# Fitting an antibody Fv to an ArsR-type helical surface

This site posed a problem of mixed chemistry. Its helices offered leucines and isoleucines for burial, but among them lay glutamines and acidic side chains that are costly to strip of water unless they find a partner. The target was an HTH arsR-type domain-containing protein from Actinomycetes, possibly a single domain of it.

Target sequence: MLADPTRLQLAGLLLDEEQSVSELATQLGKPVPAVSQHLAKMRMARLVTTRKVGTSVLYRVENGHVRQLVIDTIGHVEHLLDDVPAHHRAEGSAS

Starting Fv: VH: EVQLVESGAEVKKPGSSVKVSCMASGGPFLLYAFSWVRQAPGQGLEWMGGINTLLGKANYAQKFQGRVTITADASTSTVYMELSSLRSEDTAVYYCARTQRYPSPRYGAADLGVWGQGTTVTVSS VL: QSALTQPASLSGSPGQSITISCSGSSSNVGFGDYVSWYQQHPGKAPKLIIYDVSKRPSGVSDRLSGSKSGTTASLTISGLQAEDEADYYCSSDEGSGTAVFGGGTKLTVL

This is the structural model for those sequences.
Amino acid sequence: MLADPTRLQLAGLLLDEEQSVSELATQLGKPVPAVSQHLAKMRMARLVTTRKVGTSVLYRVENGHVRQLVIDTIGHVEHLLDDVPAHHRAEGSAS
Amino acid sequence: EVQLVESGAEVKKPGSSVKVSCMASGGPFLLYAFSWVRQAPGQGLEWMGGINTLLGKANYAQKFQGRVTITADASTSTVYMELSSLRSEDTAVYYCARTQRYPSPRYGAADLGVWGQGTTVTVSS
Amino acid sequence: QSALTQPASLSGSPGQSITISCSGSSSNVGFGDYVSWYQQHPGKAPKLIIYDVSKRPSGVSDRLSGSKSGTTASLTISGLQAEDEADYYCSSDEGSGTAVFGGGTKLTVL
Repeated sequence: MLADPTRLQLAGLLLDEEQSVSELATQLGKPVPAVSQHLAKMRMARLVTTRKVGTSVLYRVENGHVRQLVIDTIGHVEHLLDDVPAHHRAEGSAS
Repeated sequence: EVQLVESGAEVKKPGSSVKVSCMASGGPFLLYAFSWVRQAPGQGLEWMGGINTLLGKANYAQKFQGRVTITADASTSTVYMELSSLRSEDTAVYYCARTQRYPSPRYGAADLGVWGQGTTVTVSS
Repeated sequence: QSALTQPASLSGSPGQSITISCSGSSSNVGFGDYVSWYQQHPGKAPKLIIYDVSKRPSGVSDRLSGSKSGTTASLTISGLQAEDEADYYCSSDEGSGTAVFGGGTKLTVL
């Protein structure tokens, strides 16, 4: 489930506080329907849950175990980036 | 414990560009958000833009749209701000700042708890 | 110039309480609970003293408190001391991933 880049980014954004699909879509720069489909899959996998506040539906990570899984997954991705030489990520550098 | 170290002072001609760097340490870079805030001599704080390092996406204040570019390099834990078409009124101290909460990947949240020392940029002919 | 309006200056005597206002709109201060306050002494970088309207970072005195009503945020400093003499800035998110600062308030302790 978190192997998908978009779902990992969504999970990361929800670590700070719960958010609506509109807020998440704006931050990702993606259409609301596409973000909603990802969130639906994540909810079915019990990675996220929802809470209704007035007319808004807010998403949040399911619990503290999922929260830690997301933190560890993002930390692992960042560790992998540190292992890649900067010239491979920065255009115009000699190899 | 955490520090933001900005690049050194710069003197620039009108019409040129400046690129200021901000190197961060103290935990995962992708779980923090960064902002650039400037202060002209004797003036107040002015938010220029911020970047969500998890997304690699920046947002800018309307005043700076088209002139400012904010980027991030997670492999060096460094955020950059480039301001083009410099004018004398761009003379200021340029601060980078990071959110204090961990994790706090959402840009635009106003909890800038860690600040660089500031980079003085002087624009003169 | 500033989307958030603060008084340009205020003064108070040692031991008094003072309140600094930050007037915004529904698109910033009224948008959510994303108001912060910063203290800046001369020649220094700003320091975060209040975030999320009313929360204090670790190491910030409980003499400083924040609140919000509608589109106006307030910073209250009780028991004024000489060290409180500084410039104070409010900030708010705008809901689109941007932020704004107030124009700043110079606080003098007489």

All structures and binding effects described here were computed, not measured in a laboratory. Numbering runs sequentially along each chain. Binder residues are marked VH or VL, and the others belong to the target. Each candidate was compared with the template, the best design up to that point.

## CDR-H3 and CDR-H2, from D16 to L28

The first candidate carried VH S104G, at a CDR-H3 serine that only grazed target D16. With this change, affinity was predicted to stay put, and the template was kept. The pose shifted, the glycine brushed Q27, and VH L54 came off I74. The serine apparently contributed little in this setting.

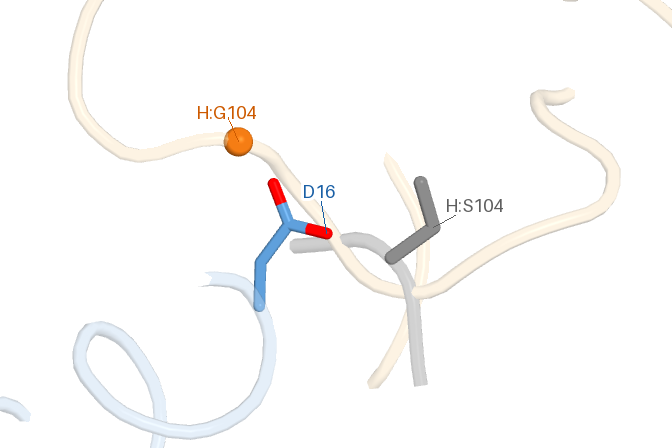
VH S104G near target D16, with the old binder laid onto the new pose, the old side chain in gray, the new one in orange and target residues in blue. These views use one predicted model apiece and draw its polar contacts as dashes; the text follows the consensus of the predictions, so the two can differ.

Next came VH L55I/P105R. The CDR-H2 leucine had rested on target Q9 and Q27, and the CDR-H3 proline on L13. Once both changes were made, the modelled grip tightened, and this became the template. In a shifted pose, the isoleucine met Q9, L13 and L28, a more hydrophobic setting, while the arginine only skimmed Q27. The pair left the credit unassigned.

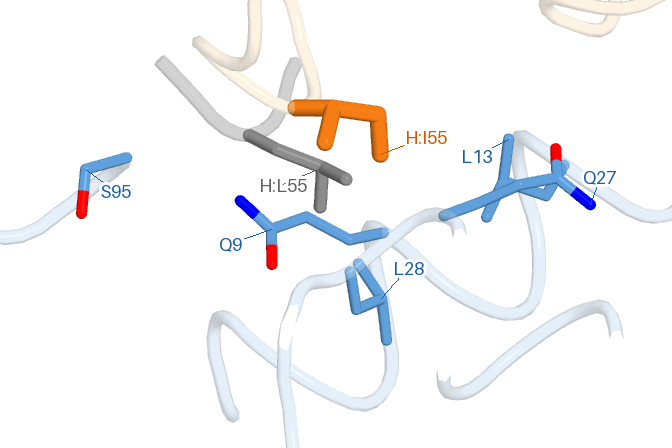
VH L55I with target Q9, L13, Q27, L28 and S95.

VH G56S replaced a glycine in faint contact with target S95. The predicted effect on binding was neutral, so the template stood. The serine found no lasting partner, though the pose moved enough to bring VH I55 onto Q27 and VH Y102 onto R67. A small side chain seemed merely tolerated here.

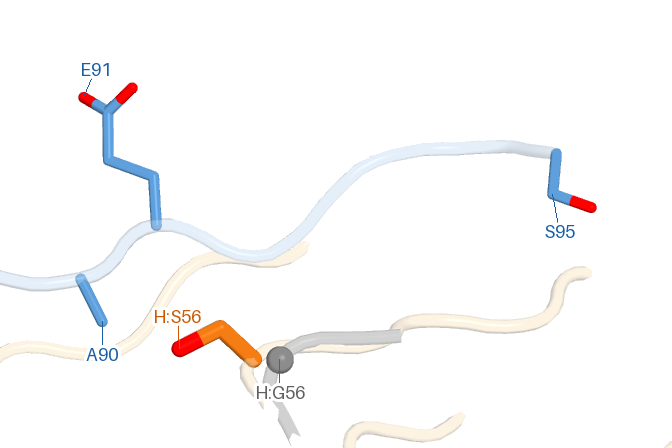
VH G56S with target A90, E91 and S95.

## CDR-H1 beside E78, and position 104 of CDR-H3

VH F29H altered a residue that hydrogen-bonded to target E78 through its backbone. The change undermined the modelled interaction and was dropped. Histidine kept that bond, and VH Y107 even gained Q27, so the contacts did not explain the loss. The phenyl ring may have supported the loop from within.

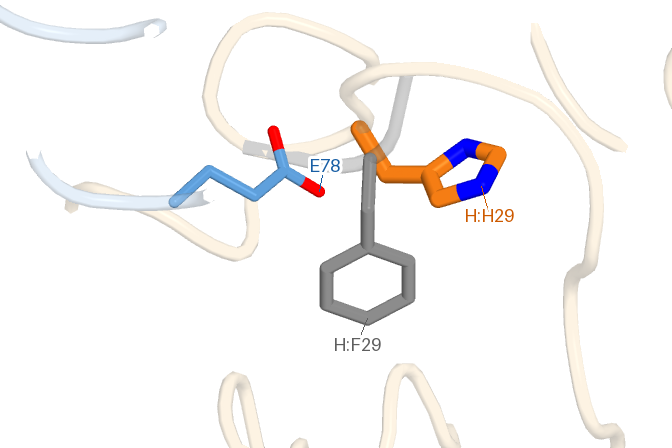
VH F29H with target E78.

In VH L30N/S104V, the leucine had lain against target I74 and E78, with a backbone hydrogen bond to E78, while the serine had grazed L13 and D16. Predicted affinity decreased, and neither change was kept. The asparagine still touched E78 but lost both I74 and the hydrogen bond, and the valine only brushed D16. A polar amide probably suited that patch poorly, though either change could have been responsible.

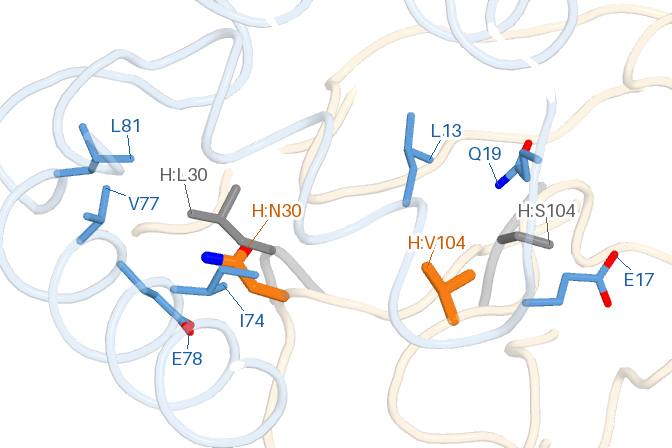
VH L30N/S104V with target L13, E17, Q19, I74, V77, E78 and L81.

VH S104G was then tried on the template bearing VH L55I/P105R, where the serine lay loosely by target L13 and D16. The Fv was predicted to hold the target more tightly, and the candidate became the template. Glycine made only glancing contacts, but VH R105 gained a backbone hydrogen bond to E17 and settled against E23. VH L31 also reached G12, while VH K57 lost a bond to the T26 backbone. Glycine's freedom probably helped seat the neighbouring arginine, which would explain its lack of effect beside proline.

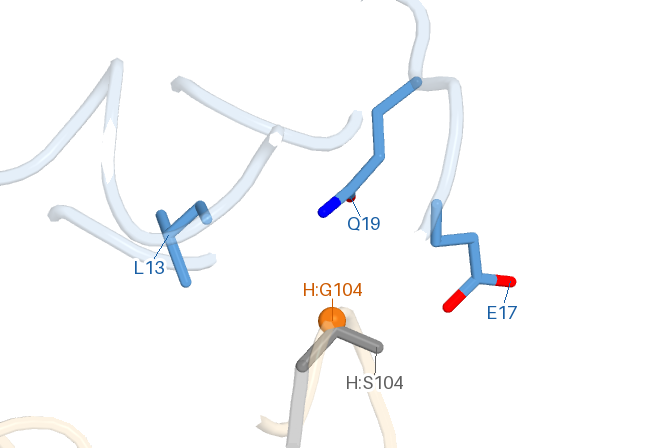
VH S104G with target L13, E17 and Q19.

VH L30V shortened a leucine that now spanned target I74, V77 and E78. Computed binding moved downward, and leucine stayed. Valine kept I74, E78 and the backbone bond but fell short of V77. The pose shifted, bringing VH Y102 onto D16 and exchanging VH L31 for VH L54 at G12. The shorter, β-branched side chain probably filled the patch less well.

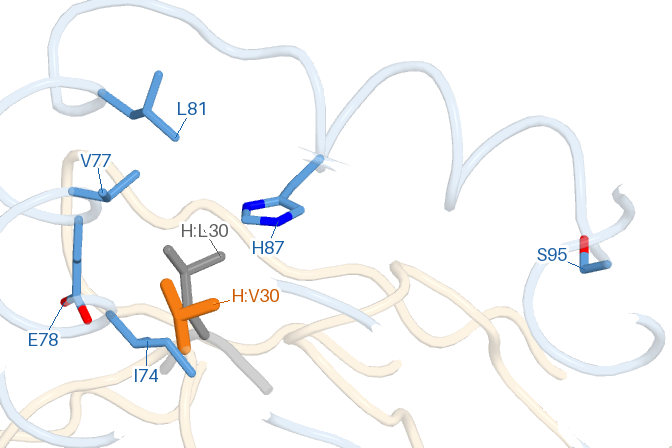
VH L30V with target I74, V77, E78, L81, H87 and S95.

VH L30F put an aromatic ring in place of the same leucine on I74, V77 and E78. It severely undermined the predicted interaction and was discarded. The ring kept I74, E78 and the backbone bond but met L81 instead of V77, and VL Y34 lost its packing against E17. Together with the valine, this suggested that shape mattered as well as hydrophobicity.

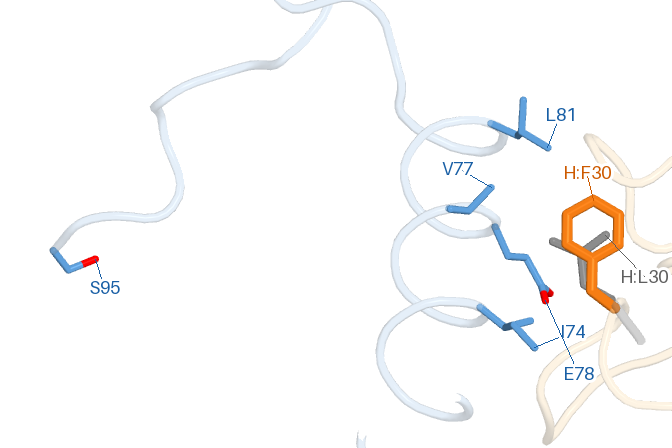
VH L30F with target I74, V77, E78, L81 and S95.

## The Q9 patch and the flanking polar surfaces

VH I55L restored leucine where isoleucine touched target Q9, L13 and L28. Affinity was expected to remain about level, and the template kept isoleucine. Leucine traded L28 for Q27. Elsewhere VH Y102 gained D16, while VH L30 slipped off I74 and V77. Either isomer seemed adequate, hinting that VH P105R had supplied the earlier gain, although the background now differed.

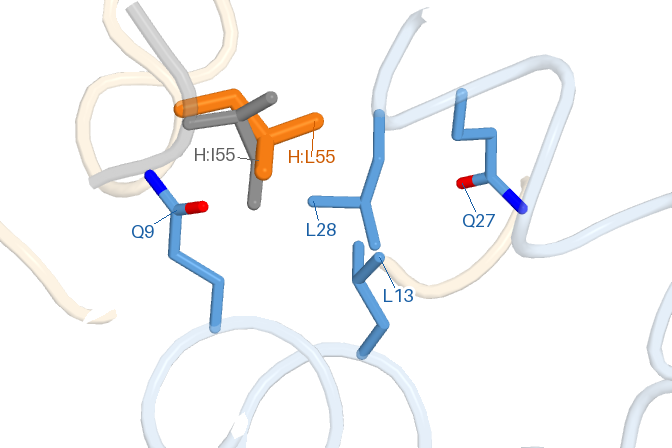
VH I55L with target Q9, L13, Q27 and L28.

VH L54S replaced a leucine that nestled against target L8, Q9 and I74 and hydrogen-bonded to Q9 through its backbone. The predicted grip became far looser, and the change was rejected. No reliable pose emerged, so new contacts could not be read. The leucine had probably been a hydrophobic anchor, which a small polar serine could not replace.

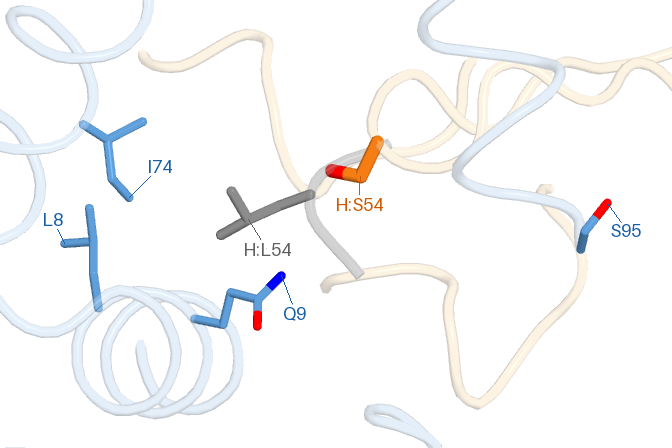
VH L54S with target L8, Q9, I74 and S95.

VH R105K changed an arginine that formed salt bridges with target E17 and E23 and a backbone bond to E17. Computed binding moved neither up nor down, and arginine remained. Lysine preserved the backbone bond and the E23 bridge, and lay along E17 and Q19 without bridging to E17. A long, positively charged side chain appeared to suffice.

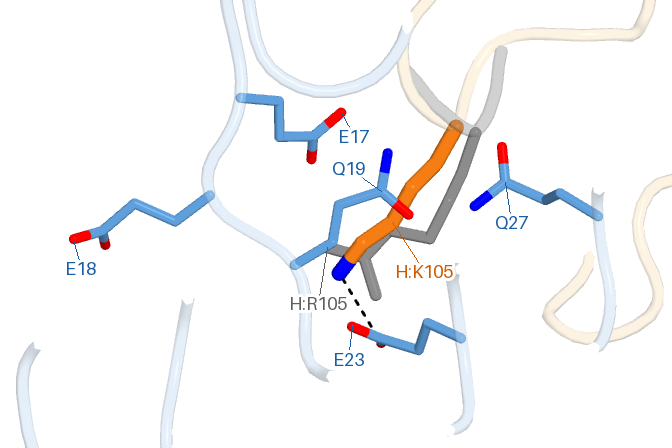
VH R105K with target E17, E18, Q19, E23 and Q27.

VH P28K replaced a CDR-H1 proline at the fringe of target E78. The modelled interaction suffered badly, and the template was unchanged. Lysine formed no salt bridge and still only grazed E78. In the shifted pose, VH L31 and VH P103 gained L15, but VH L30 left V77 and VH R105 lost its E17 backbone bond and E23 packing. The long side chain may have upset the fit across both loops.

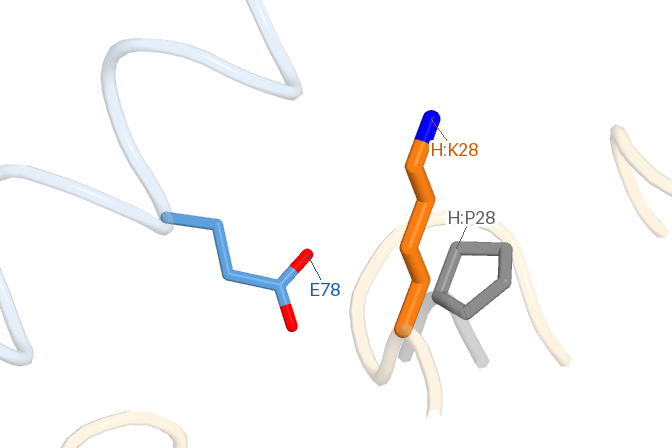
VH P28K with target E78.

VH K57R changed a lysine that hovered over target T26 through G29. Predicted affinity held steady, so lysine was retained. Arginine hydrogen-bonded to the Q27 backbone and lay on L28 and G29. These contacts, probably at an exposed edge, may have done little more than replace water.

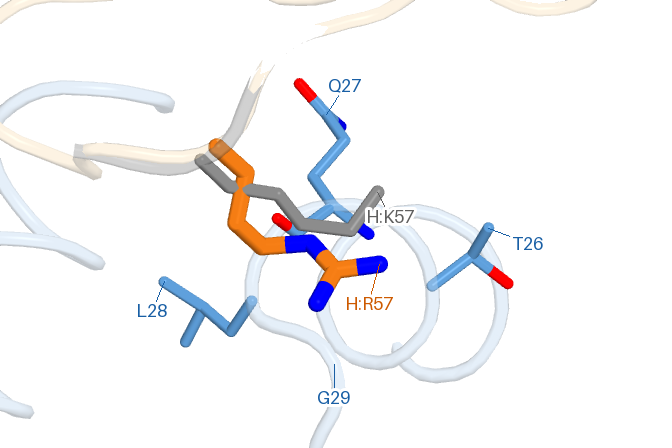
VH K57R with target T26, Q27, L28 and G29.

## CDR loops at and behind the contact surface

VH P28T returned to the proline at the edge of target E78. The binder was predicted to grip more firmly, and this became the template. Threonine packed against both I74 and E78. VH L31 moved from G12 to I71, VH Y102 gained R67 and VH K57 regained the T26 backbone, although VH L30 lost I74 and V77. A compact side chain with a methyl and a hydroxyl plausibly suited this half-polar spot, where lysine had not settled.

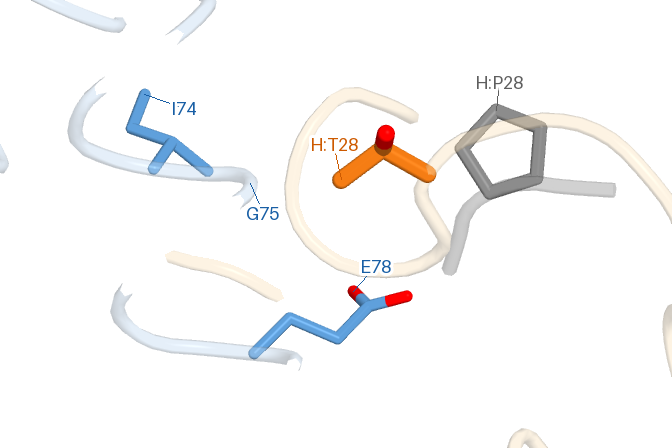
VH P28T with target I74, G75 and E78.

VH G104S put serine back where glycine skimmed target L13, E17, Q19 and Q27. Predicted binding went down, and glycine stayed. Serine touched and hydrogen-bonded to E17, but VH R105 lost its packing on E23. The new bond apparently did not repay the disturbance next door, again suggesting that glycine served the arginine.

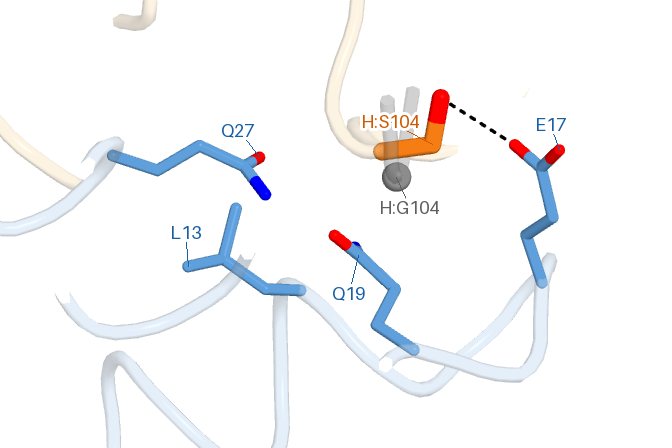
VH G104S with target L13, E17, Q19 and Q27.

VH T53A/VL E94A changed residues in CDR-H2 and CDR-L3, neither in stable contact with the target. The pair reinforced the modelled interaction and was carried forward. Neither alanine engaged the target either, but VH L30 regained I74, and the backbones of VH R105 and VH R106 bonded to Q27 and E17, respectively. Meanwhile, E17 lost its salt bridge to VH R105 and its hydrogen bond to VL Y34. The gain was probably indirect, perhaps from loop relaxation or less negative charge facing an acidic site, and the two changes were never separated.

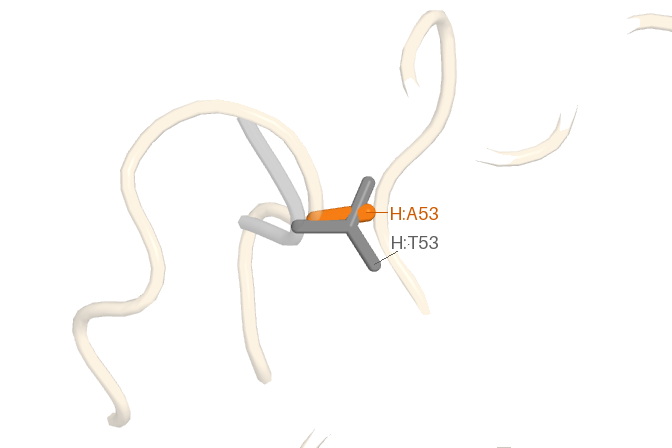
VH T53A, with no target residue close enough to be drawn.

VH F34Y/R101G altered a phenylalanine with no regular target contact and an arginine that, having once bridged to target D16, now only brushed it. Affinity was predicted to be about the same, and the template stood. Tyrosine made no steady contact, and glycine stayed marginal to D16. VH R105 and VL Y34 recovered their bonds to E17, while VH R106 lost its backbone bond there and VH Y107 left D16. These exchanges may have cancelled out.

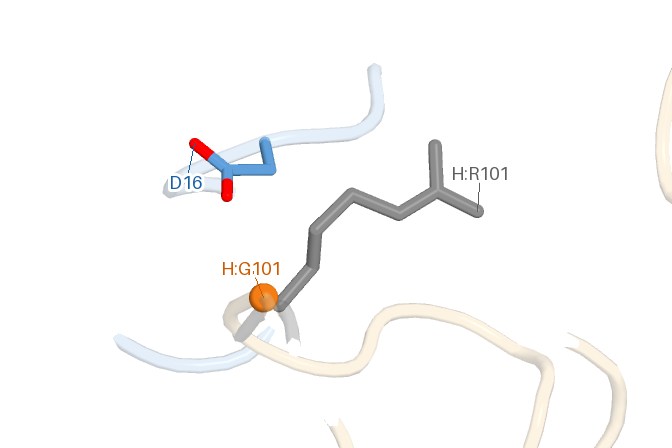
VH R101G with target D16.

## What the site asks of a binder

The best design carried VH P28T/T53A/L55I/S104G/P105R and VL E94A. It was predicted to bind far better than the starting Fv, with a confidently modelled interface.

Final Fv: VH: EVQLVESGAEVKKPGSSVKVSCMASGGTFLLYAFSWVRQAPGQGLEWMGGINALIGKANYAQKFQGRVTITADASTSTVYMELSSLRSEDTAVYYCARTQRYPGRRYGAADLGVWGQGTTVTVSS VL: QSALTQPASLSGSPGQSITISCSGSSSNVGFGDYVSWYQQHPGKAPKLIIYDVSKRPSGVSDRLSGSKSGTTASLTISGLQAEDEADYYCSSDAGSGTAVFGGGTKLTVL

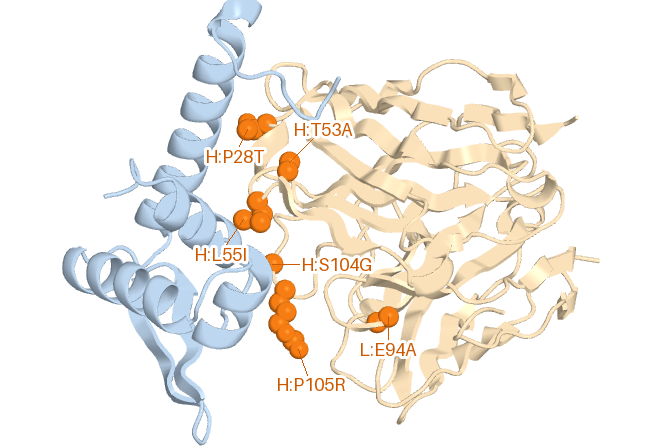
The whole final complex, with the target in pale blue, the binder in pale orange and side chains that differ from the start as orange spheres.

On the helices, the predictions favored closely fitted aliphatic side chains. VH L54 covered target Q9 and I74, VH L30 covered I74 and E78, and isoleucine or leucine served at VH 55 over Q9 and L13. Threonine was preferred at VH 28 and phenylalanine at VH 29, whose backbone joined that of VH L30 in bonding to E78. VH L31 and VH Y102 both covered I71, though neither was varied.

At the acidic rim, the predictions favored arginine or lysine at VH 105, facing E23, with glycine before it. VH R106, also never varied, paired with E17. Away from the contacts, alanines at VH 53 and VL 94 were favored as a pair.

The predictions argued against serine at VH 54, valine or phenylalanine at VH 30, histidine at VH 29, lysine at VH 28 and, once the adjacent arginine was present, serine at VH 104. Extra contacts, such as those of VH R57 or VH S104, did not by themselves improve computed binding. Changes were best judged by what they did to the neighbouring contacts as well.